# Designing a minibinder against a pyrin domain

How can a small protein grip a surface that mixes oily side chains with charged and polar ones? This site, on a pyrin domain-containing protein from Labrus bergylta, places leucines, a proline and a valine beside two aspartates and a histidine. A binder has to cover the nonpolar groups without stranding the polar ones away from water.

Target: MAAVKELLLEILHSLNNGELRKFKKFLLSAFQKDSKNIPLLLRHSNDRTAILDVMVQTYGRQSVDETREILKKLHRVDLMQMFSETSSEPKADQRRFTENEQD

Starting minibinder, 74 residues: SAIPLTPALAALALRTYRRMRRRYGVSFFEFDSMFQQALREAQEEEEEEGGEDEVTAVARIIRRVYRRRLRRAA

Predicted complex (target, then binder):
């Protein structure tokens, strides 16, 4: 659990303030969908530690899965991959132009 | 009825949370519970005393709730 908290905190620190606000918005939507209690102050906080504490308290090990789903919505799944495995993003070398433009 | 959670009151609460986390290691979940108790106590005192000193009253009550926790932990 401690290692999970460290991973998730690093991910939250990699988000800029705009991304963090959207992260919280999606997290609160998940709380409502799953009928979880929403701490009164969470709606007013963009504190990364506070968001992490509440997410881990609410979802436990499933916090990783919830974070992954939210990162998909933010187009930041790279954050999970960068930490878990070596990035294999050859797309930087696979430009659209390099396809079969010659013929 | 409950005291409304204004942006000013929420900002005070969150600054207090950061200080208590730094000094005492309070989790956000614990702090939120203490804050809700402080709001209830502040509302009861406001009904008896009246006034616009909501922020000061809540800050005083947060300290009281936290002191009760420290005595229990010690």
């Amino acid at each position: 659990m401690a290692a999970v908290k460290e991973l998730l905190l690093e991910i939250l620190h990699s988000l800029n303030n705009g991304e963090l606000r959207k992260f919280k918005k999606f997290l609160l939507s998940a709380f409502q969908k799953d009928s979880k209690n929403i701490p009164l102050l969470l709606r007013h906080s963009n504190d990364r530690t506070a968001i992490l504490d509440v997410m881990v308290q609410t979802y436990g090990r499933q916090s990783v899965d919830e974070t992954r789903e939210i990162l998909k919505k933010l187009h930041r799944v790279d954050l999970m991959q960068m930490f878990s495995e070596t990035s294999s993003e050859p797309k930087a070398d696979q430009r659209r132009f390099t396809e079969n433009e010659q013929d | 009825s409950a005291i409304p959670l204004t942006p000013a009151l929420a900002a005070l609460a969150l600054r207090t949370y950061r200080r208590m986390r730094r000094r005492y290691g309070v989790s956000f979940f614990e702090f939120d519970s203490m804050f809700q108790q402080a709001l209830r106590e502040a509302q009861e005192e406001e009904e008896e005393e009246g006034g616009e000193d909501e922020v000061t009253a809540v800050a005083r009550i947060i300290r009281r709730v936290y002191r009760r926790r420290l005595r229990r932990a010690a």

The structures here are computed rather than measured, as is every judgment that a mutation raises, lowers or preserves binding.

At the start, the binder's Leu5, in a loop, lies against the target's Leu40 and His44. Binder helix 1 runs past target Leu41 and Ser45 and offers Arg18 and Arg21 to target Asp47. Helix 2 brings three phenylalanines around target Leu41 and a fourth to Pro39 and Gln57. Each mutant is made from, and compared with, the best design so far.

## A10H and F28T

In the modelling, A10H with F28T appears to be neutral. On helix 1, binder His10 keeps alanine's contact with target His44 and adds a hydrogen bond. On helix 2, Thr28 gives up the phenylalanine's packing against target Leu41, Leu42 and Ala50, but touches Pro39 and hydrogen-bonds to Asp53. Polar gains may offset nonpolar losses. Neither mutation is kept.

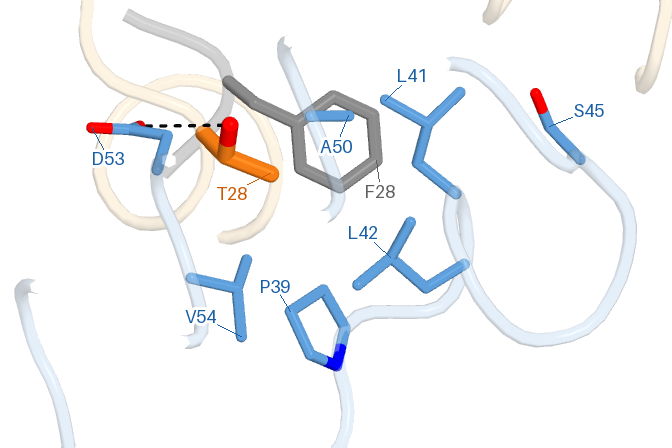
F28T, with the old side chain in gray, the new one in orange, and target residues including Leu41, Asp53 and Val54 in blue. Here and below, any dashes link polar atoms that lie close in one sampled model; the description keeps to bonds found in a majority of the models.

## A10R

The predicted change in binding for A10R is a decrease. Binder Ala10 sits against target His44, and with arginine there the complex has no reliable modelled arrangement. Since histidine is tolerated in the previous pair, arginine's reach or charge is a likelier problem than simply being larger than alanine. Ala10 stays.

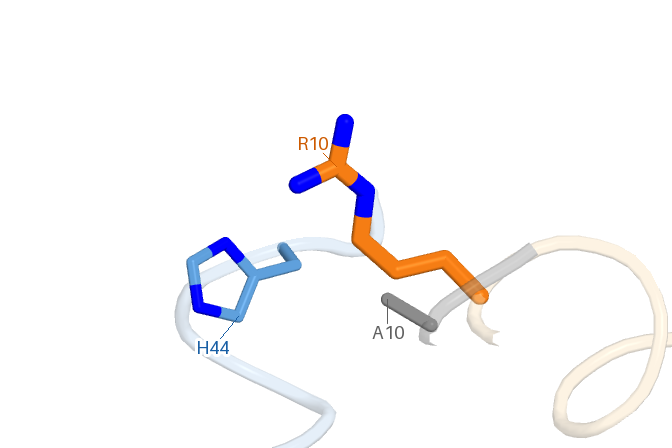
A10R beside target His44.

## L5R and L14V

What L5R and L14V do together is sharply reduce predicted binding. Binder Leu5 covers target Leu40 and His44, while Leu14 meets Ser45; the mutant cannot be placed with confidence. Arginine puts charge on a nonpolar contact and valine shortens another, so either could be responsible. Both are dropped.

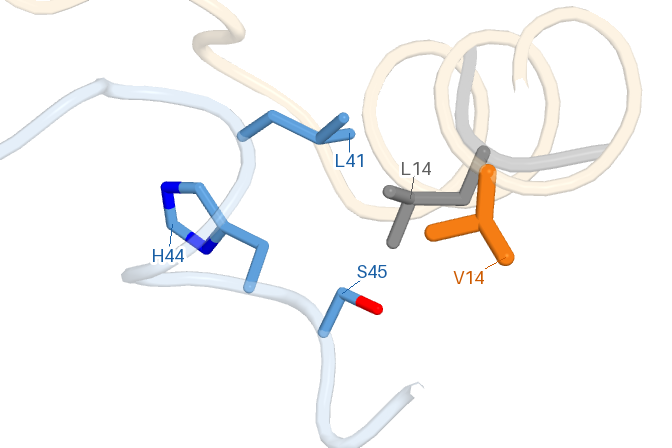
L14V near target Leu41, His44 and Ser45.

## L14I

Here is what L14I does to this binder: it keeps predicted affinity about the same. Isoleucine has leucine's size but branches nearer the backbone, and it still rests on target Ser45. Elsewhere, binder Phe35 loses touch with target Leu40, at no evident cost. The starting design remains the best so far.

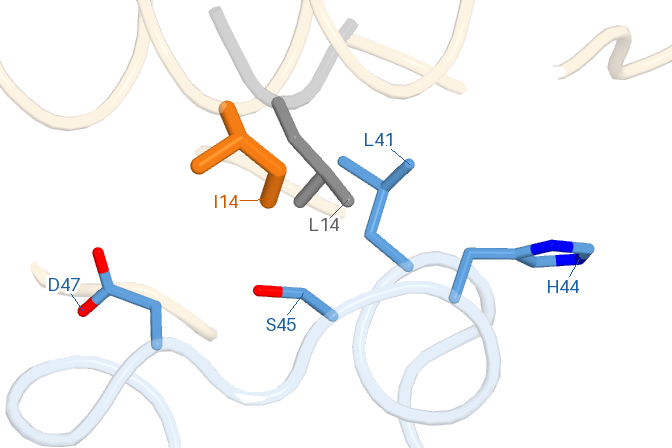
L14I with target Leu41, His44, Ser45 and Asp47.

## L14I and Y17W

Once L14I and Y17W are made, the predicted interaction is greatly strengthened. Binder Tyr17, on helix 1, only grazes target Asp47, Thr49, Ala50 and Asp53, whereas tryptophan's broader double ring settles onto Thr49 and Ala50. Binder Ile14 stays on target Ser45, and binder Phe29 gains target Val54. Because L14I alone is neutral, the tryptophan probably supplies the gain. Both mutations are carried forward.

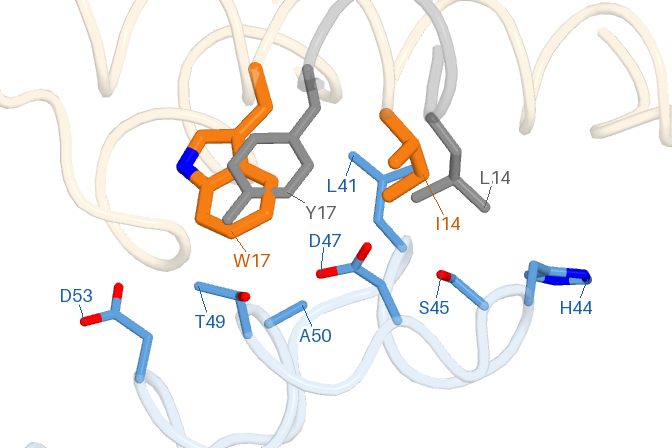
Y17W and L14I near target Ser45, Asp47, Thr49, Ala50 and Asp53.

## A13M

A13M appears, by computation, to compromise binding severely. Binder Ala13 presses its lone methyl group from helix 1 against target Leu41, and methionine leaves no dependable bound structure. Its nonpolar chemistry should suit a leucine, so the likely obstacle is lack of room. Alanine is retained.

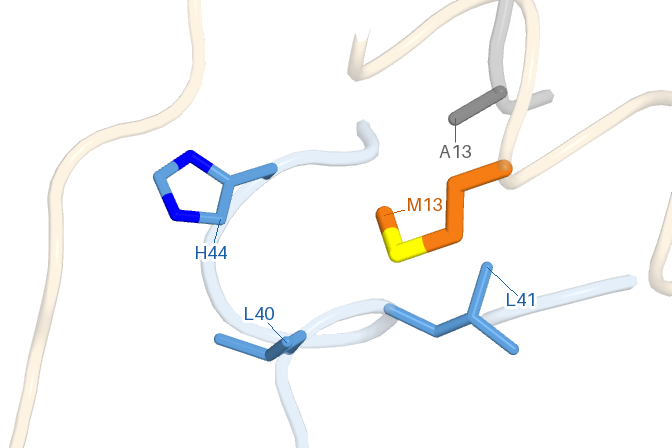
A13M near target Leu40, Leu41 and His44.

## F29Q and D32Y

For F29Q with D32Y, the computed result is a large decrease in binding. On helix 2, binder Phe29 covers target Pro39, Val54 and Gln57, while Asp32 hydrogen-bonds to the backbone of target Leu40 and Leu41. The mutant has no convincing placement. It removes both an aromatic face and a compact hydrogen-bond acceptor, and their effects cannot be separated. Neither mutation is adopted.

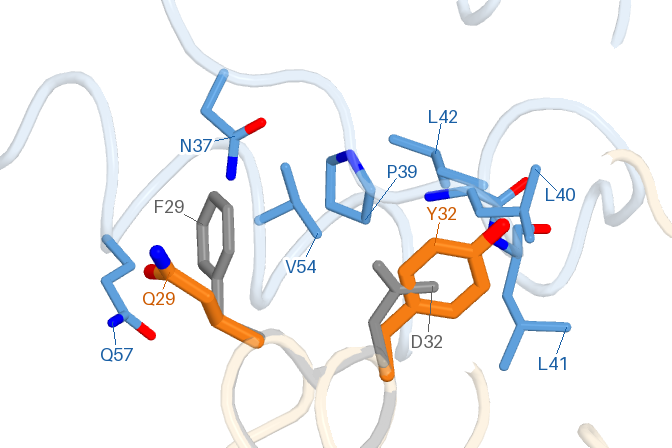
F29Q and D32Y, laid onto the earlier design's pose, near target Pro39, Leu40, Leu41 and Gln57.

## F35Q

F35Q, put simply, cuts predicted binding steeply. Binder Phe35, on helix 2, lies against target Leu40 and Leu41; glutamine reaches only Leu41. Leucine side chains offer an amide no hydrogen bonds, so glutamine probably gives up water without compensation. The mutation is discarded.

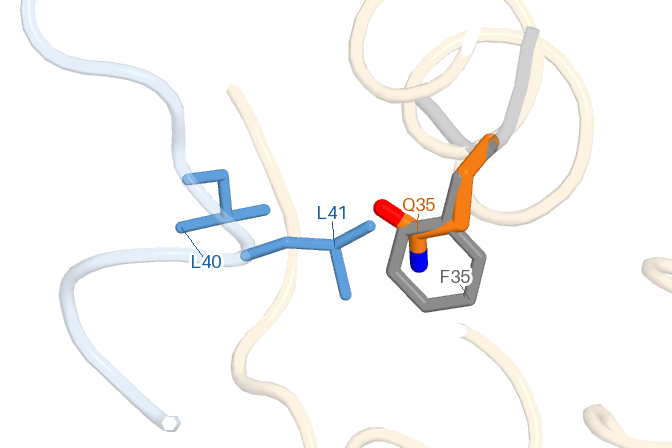
F35Q facing target Leu40 and Leu41.

## F28Y

The effect of F28Y on this binder is a much lower predicted affinity. Binder Phe28 is surrounded by target Pro39, Leu41, Leu42, Ala50, Asp53 and Val54, and with tyrosine no trustworthy complex emerges. Threonine's hydroxyl is tolerated here alongside A10H, so the trouble may be a hydroxyl at the ring's far tip, where space is probably short. Phe28 remains.

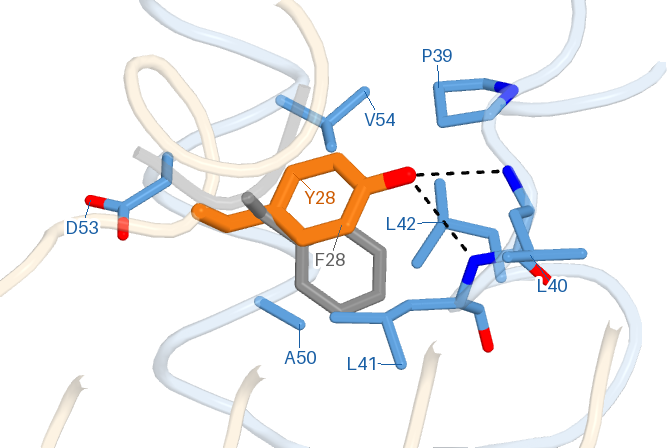
F28Y among target Pro39, Leu41, Leu42, Ala50, Asp53 and Val54.

## F28V and F29N

With F28V and F29N in place, the modelled interaction is undermined. Binder Val28 retains target Leu41, Asp53 and Val54 but loses Pro39, Leu42 and Ala50. Binder Asn29 makes a backbone hydrogen bond with target Gln57 but leaves Pro39 and Val54. A new salt bridge from binder Arg21 to target Asp53 apparently cannot repay the loss of two rings. The pair is set aside.

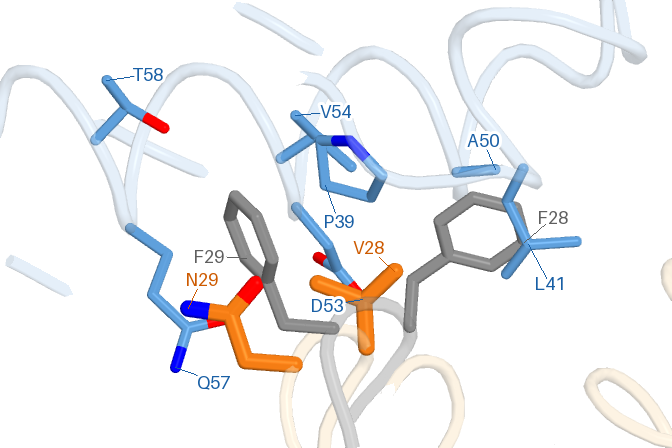
F28V and F29N near target Pro39, Leu41, Val54 and Gln57.

## F35L

According to the calculations, F35L appears to boost binding. Like glutamine, binder Leu35 keeps target Leu41 and loses Leu40, yet the outcome is opposite. This suggests that a nonpolar partner for Leu41 matters more than reaching Leu40 from here. Binder Ile14 also gains contact with target Leu41, perhaps because the smaller residue lets the helices settle. F35L joins the best design so far.

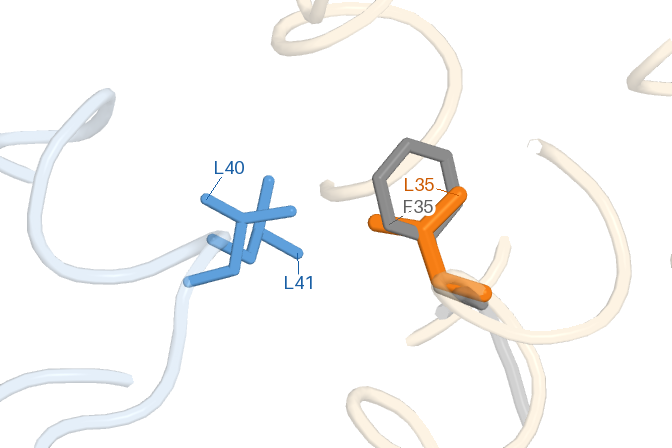
F35L facing target Leu40 and Leu41.

## F29L

The expected change for F29L is a large drop in binding. Binder Phe29 now spans target Asn37, Pro39, Val54 and Gln57, while leucine keeps only Pro39 and Gln57. The swap that helps at position 35 hurts here, probably because bridging these residues takes a wide, flat side chain. Phenylalanine stays.

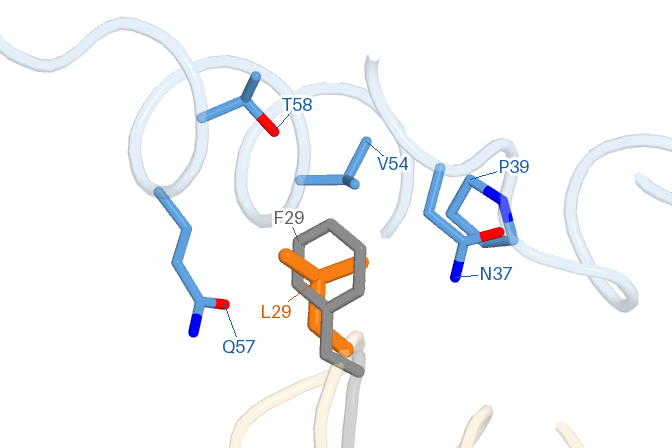
F29L with target Asn37, Pro39, Val54 and Gln57.

## A13K

What A13K does, in essence, is greatly reduce predicted binding. Lysine replaces the binder methyl that touches target Leu41, and the mode of binding becomes uncertain. Charge beside a leucine may add to the penalty, but uncharged methionine also fares badly, making size the simplest shared explanation. Ala13 is kept.

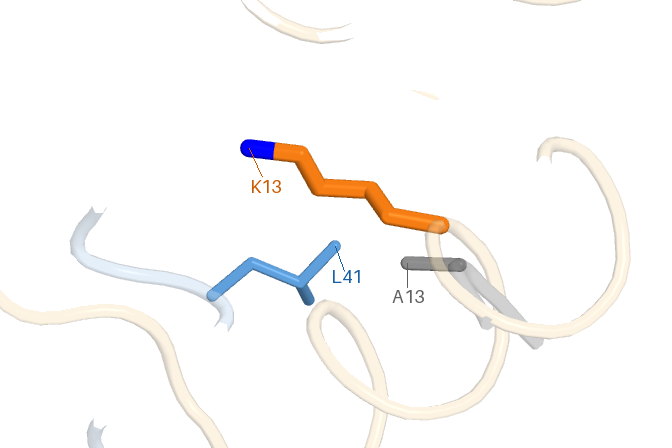
A13K beside target Leu41.

## F31N and L35V

Here is the effect of F31N with L35V: predicted affinity falls a long way. Binder Phe31 and Leu35, one turn apart on helix 2, both contact target Leu41, and the mutant yields no credible bound arrangement. Making one polar and the other shorter plausibly uncovers that leucine, though neither can be blamed individually. Both are rejected.

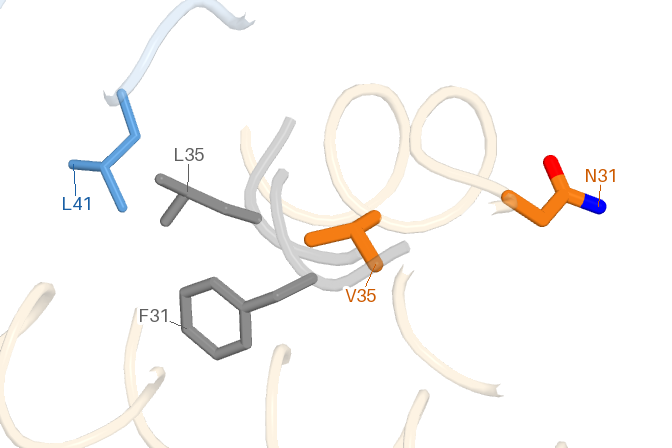
L35V and F31N, laid onto the earlier design's pose, near target Leu41.

## L12M

Once L12M is made, the interaction is predicted to be stronger. Binder position 12, on helix 1, has no lasting contact with the target as either leucine or methionine, so the contacts do not explain the gain. An effect on the binder's own packing is conceivable. Met12 is carried forward.

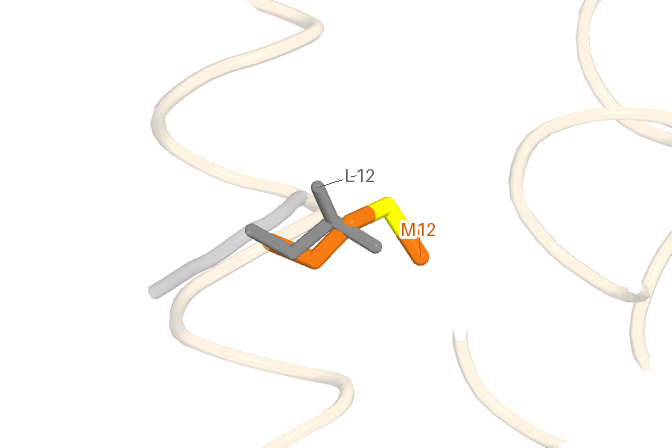
L12M, with no target residue close enough to be drawn.

## I14S

In the model, I14S appears to weaken binding drastically. Binder Ile14 by now lies across target Leu41, Ser45 and Asp47, whereas serine merely brushes the first two. Leucine and isoleucine perform alike earlier, so the position seems to need their nonpolar bulk, even with polar neighbors. Ile14 stays.

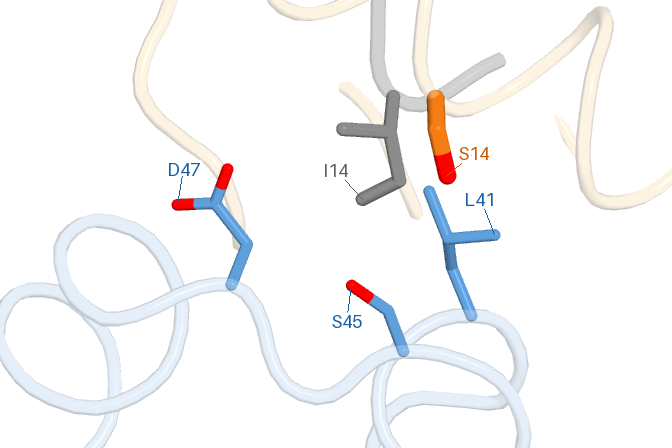
I14S near target Leu41, Ser45 and Asp47.

## R18K and F28L

The computed change for R18K with F28L is essentially none. Binder Lys18 preserves arginine's salt bridge to target Asp47. Binder Leu28 keeps target Ala50, Val54 and a backbone hydrogen bond with Asp53, but sheds Pro39, Leu41 and Leu42. In this pairing, at least, position 28 manages without a ring. With no gain, neither mutation is taken up.

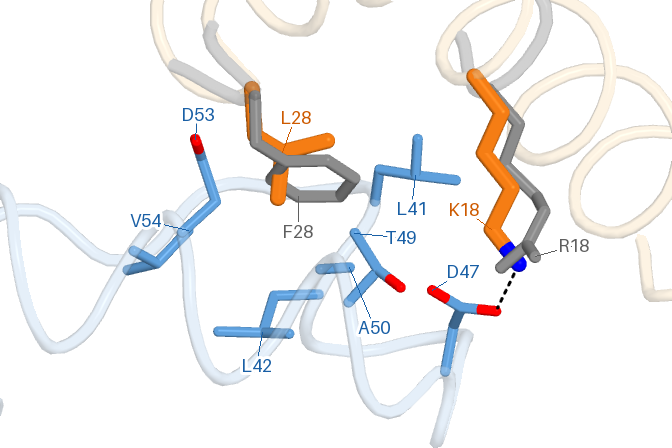
F28L and R18K near target Asp47, Ala50, Asp53 and Val54.

## L5T

What L5T does is lower expected binding substantially. From its loop, binder Leu5 covers target Leu40, Leu41 and His44; with the shorter, more polar threonine, no binding position is well supported. Together with the earlier mutant containing L5R, this suggests that the spot needs a sizeable nonpolar side chain. Leu5 is retained.

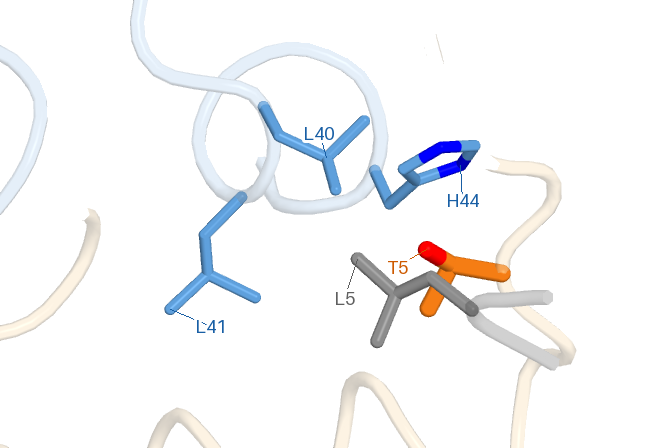
L5T near target Leu40, Leu41 and His44.

## What this target wants from a binder

The best design overall carries L12M, L14I, Y17W and F35L. It has a confidently modelled interface and is predicted to bind far better than the start.

Final sequence: SAIPLTPALAAMAIRTWRRMRRRYGVSFFEFDSMLQQALREAQEEEEEEGGEDEVTAVARIIRRVYRRRLRRAA

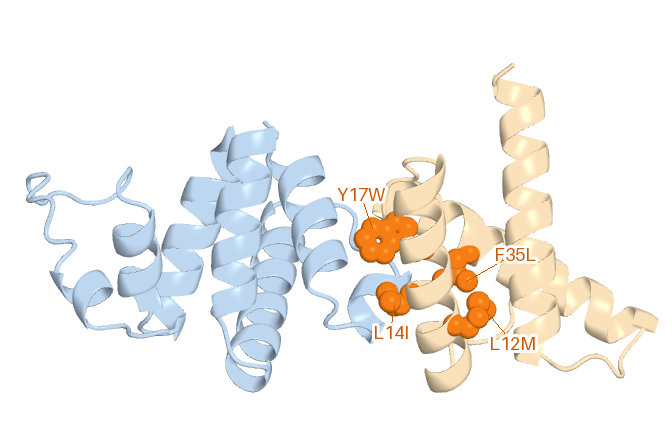
The final complex, with the target in pale blue, the binder in pale orange, and side chains that differ from the start as orange spheres.

The predictions favor a fitted nonpolar enclosure around target Leu41, built from binder Leu5, Ala13, Ile14, Phe28, Phe31 and Leu35. Position 13 appears to need a small side chain, positions 5 and 14 larger aliphatic ones, and position 35 does better with leucine than phenylalanine. Beyond that enclosure, they favor broad rings: binder Trp17 over target Thr49 and Ala50, and binder Phe29 across target Pro39 and Val54. Binder Met12 helps for reasons that remain unclear.

The favored design also pairs binder Asp32 with the backbone of target Leu40 and Leu41, and a positive charge at position 18 with target Asp47, though neither interaction is tested alone. Position 28 accepts some smaller residues in combination with other mutations. The predictions argue against tyrosine there, arginine at 10, long side chains at 13, leucine at 29, and polar replacements at 5, 14 or 35.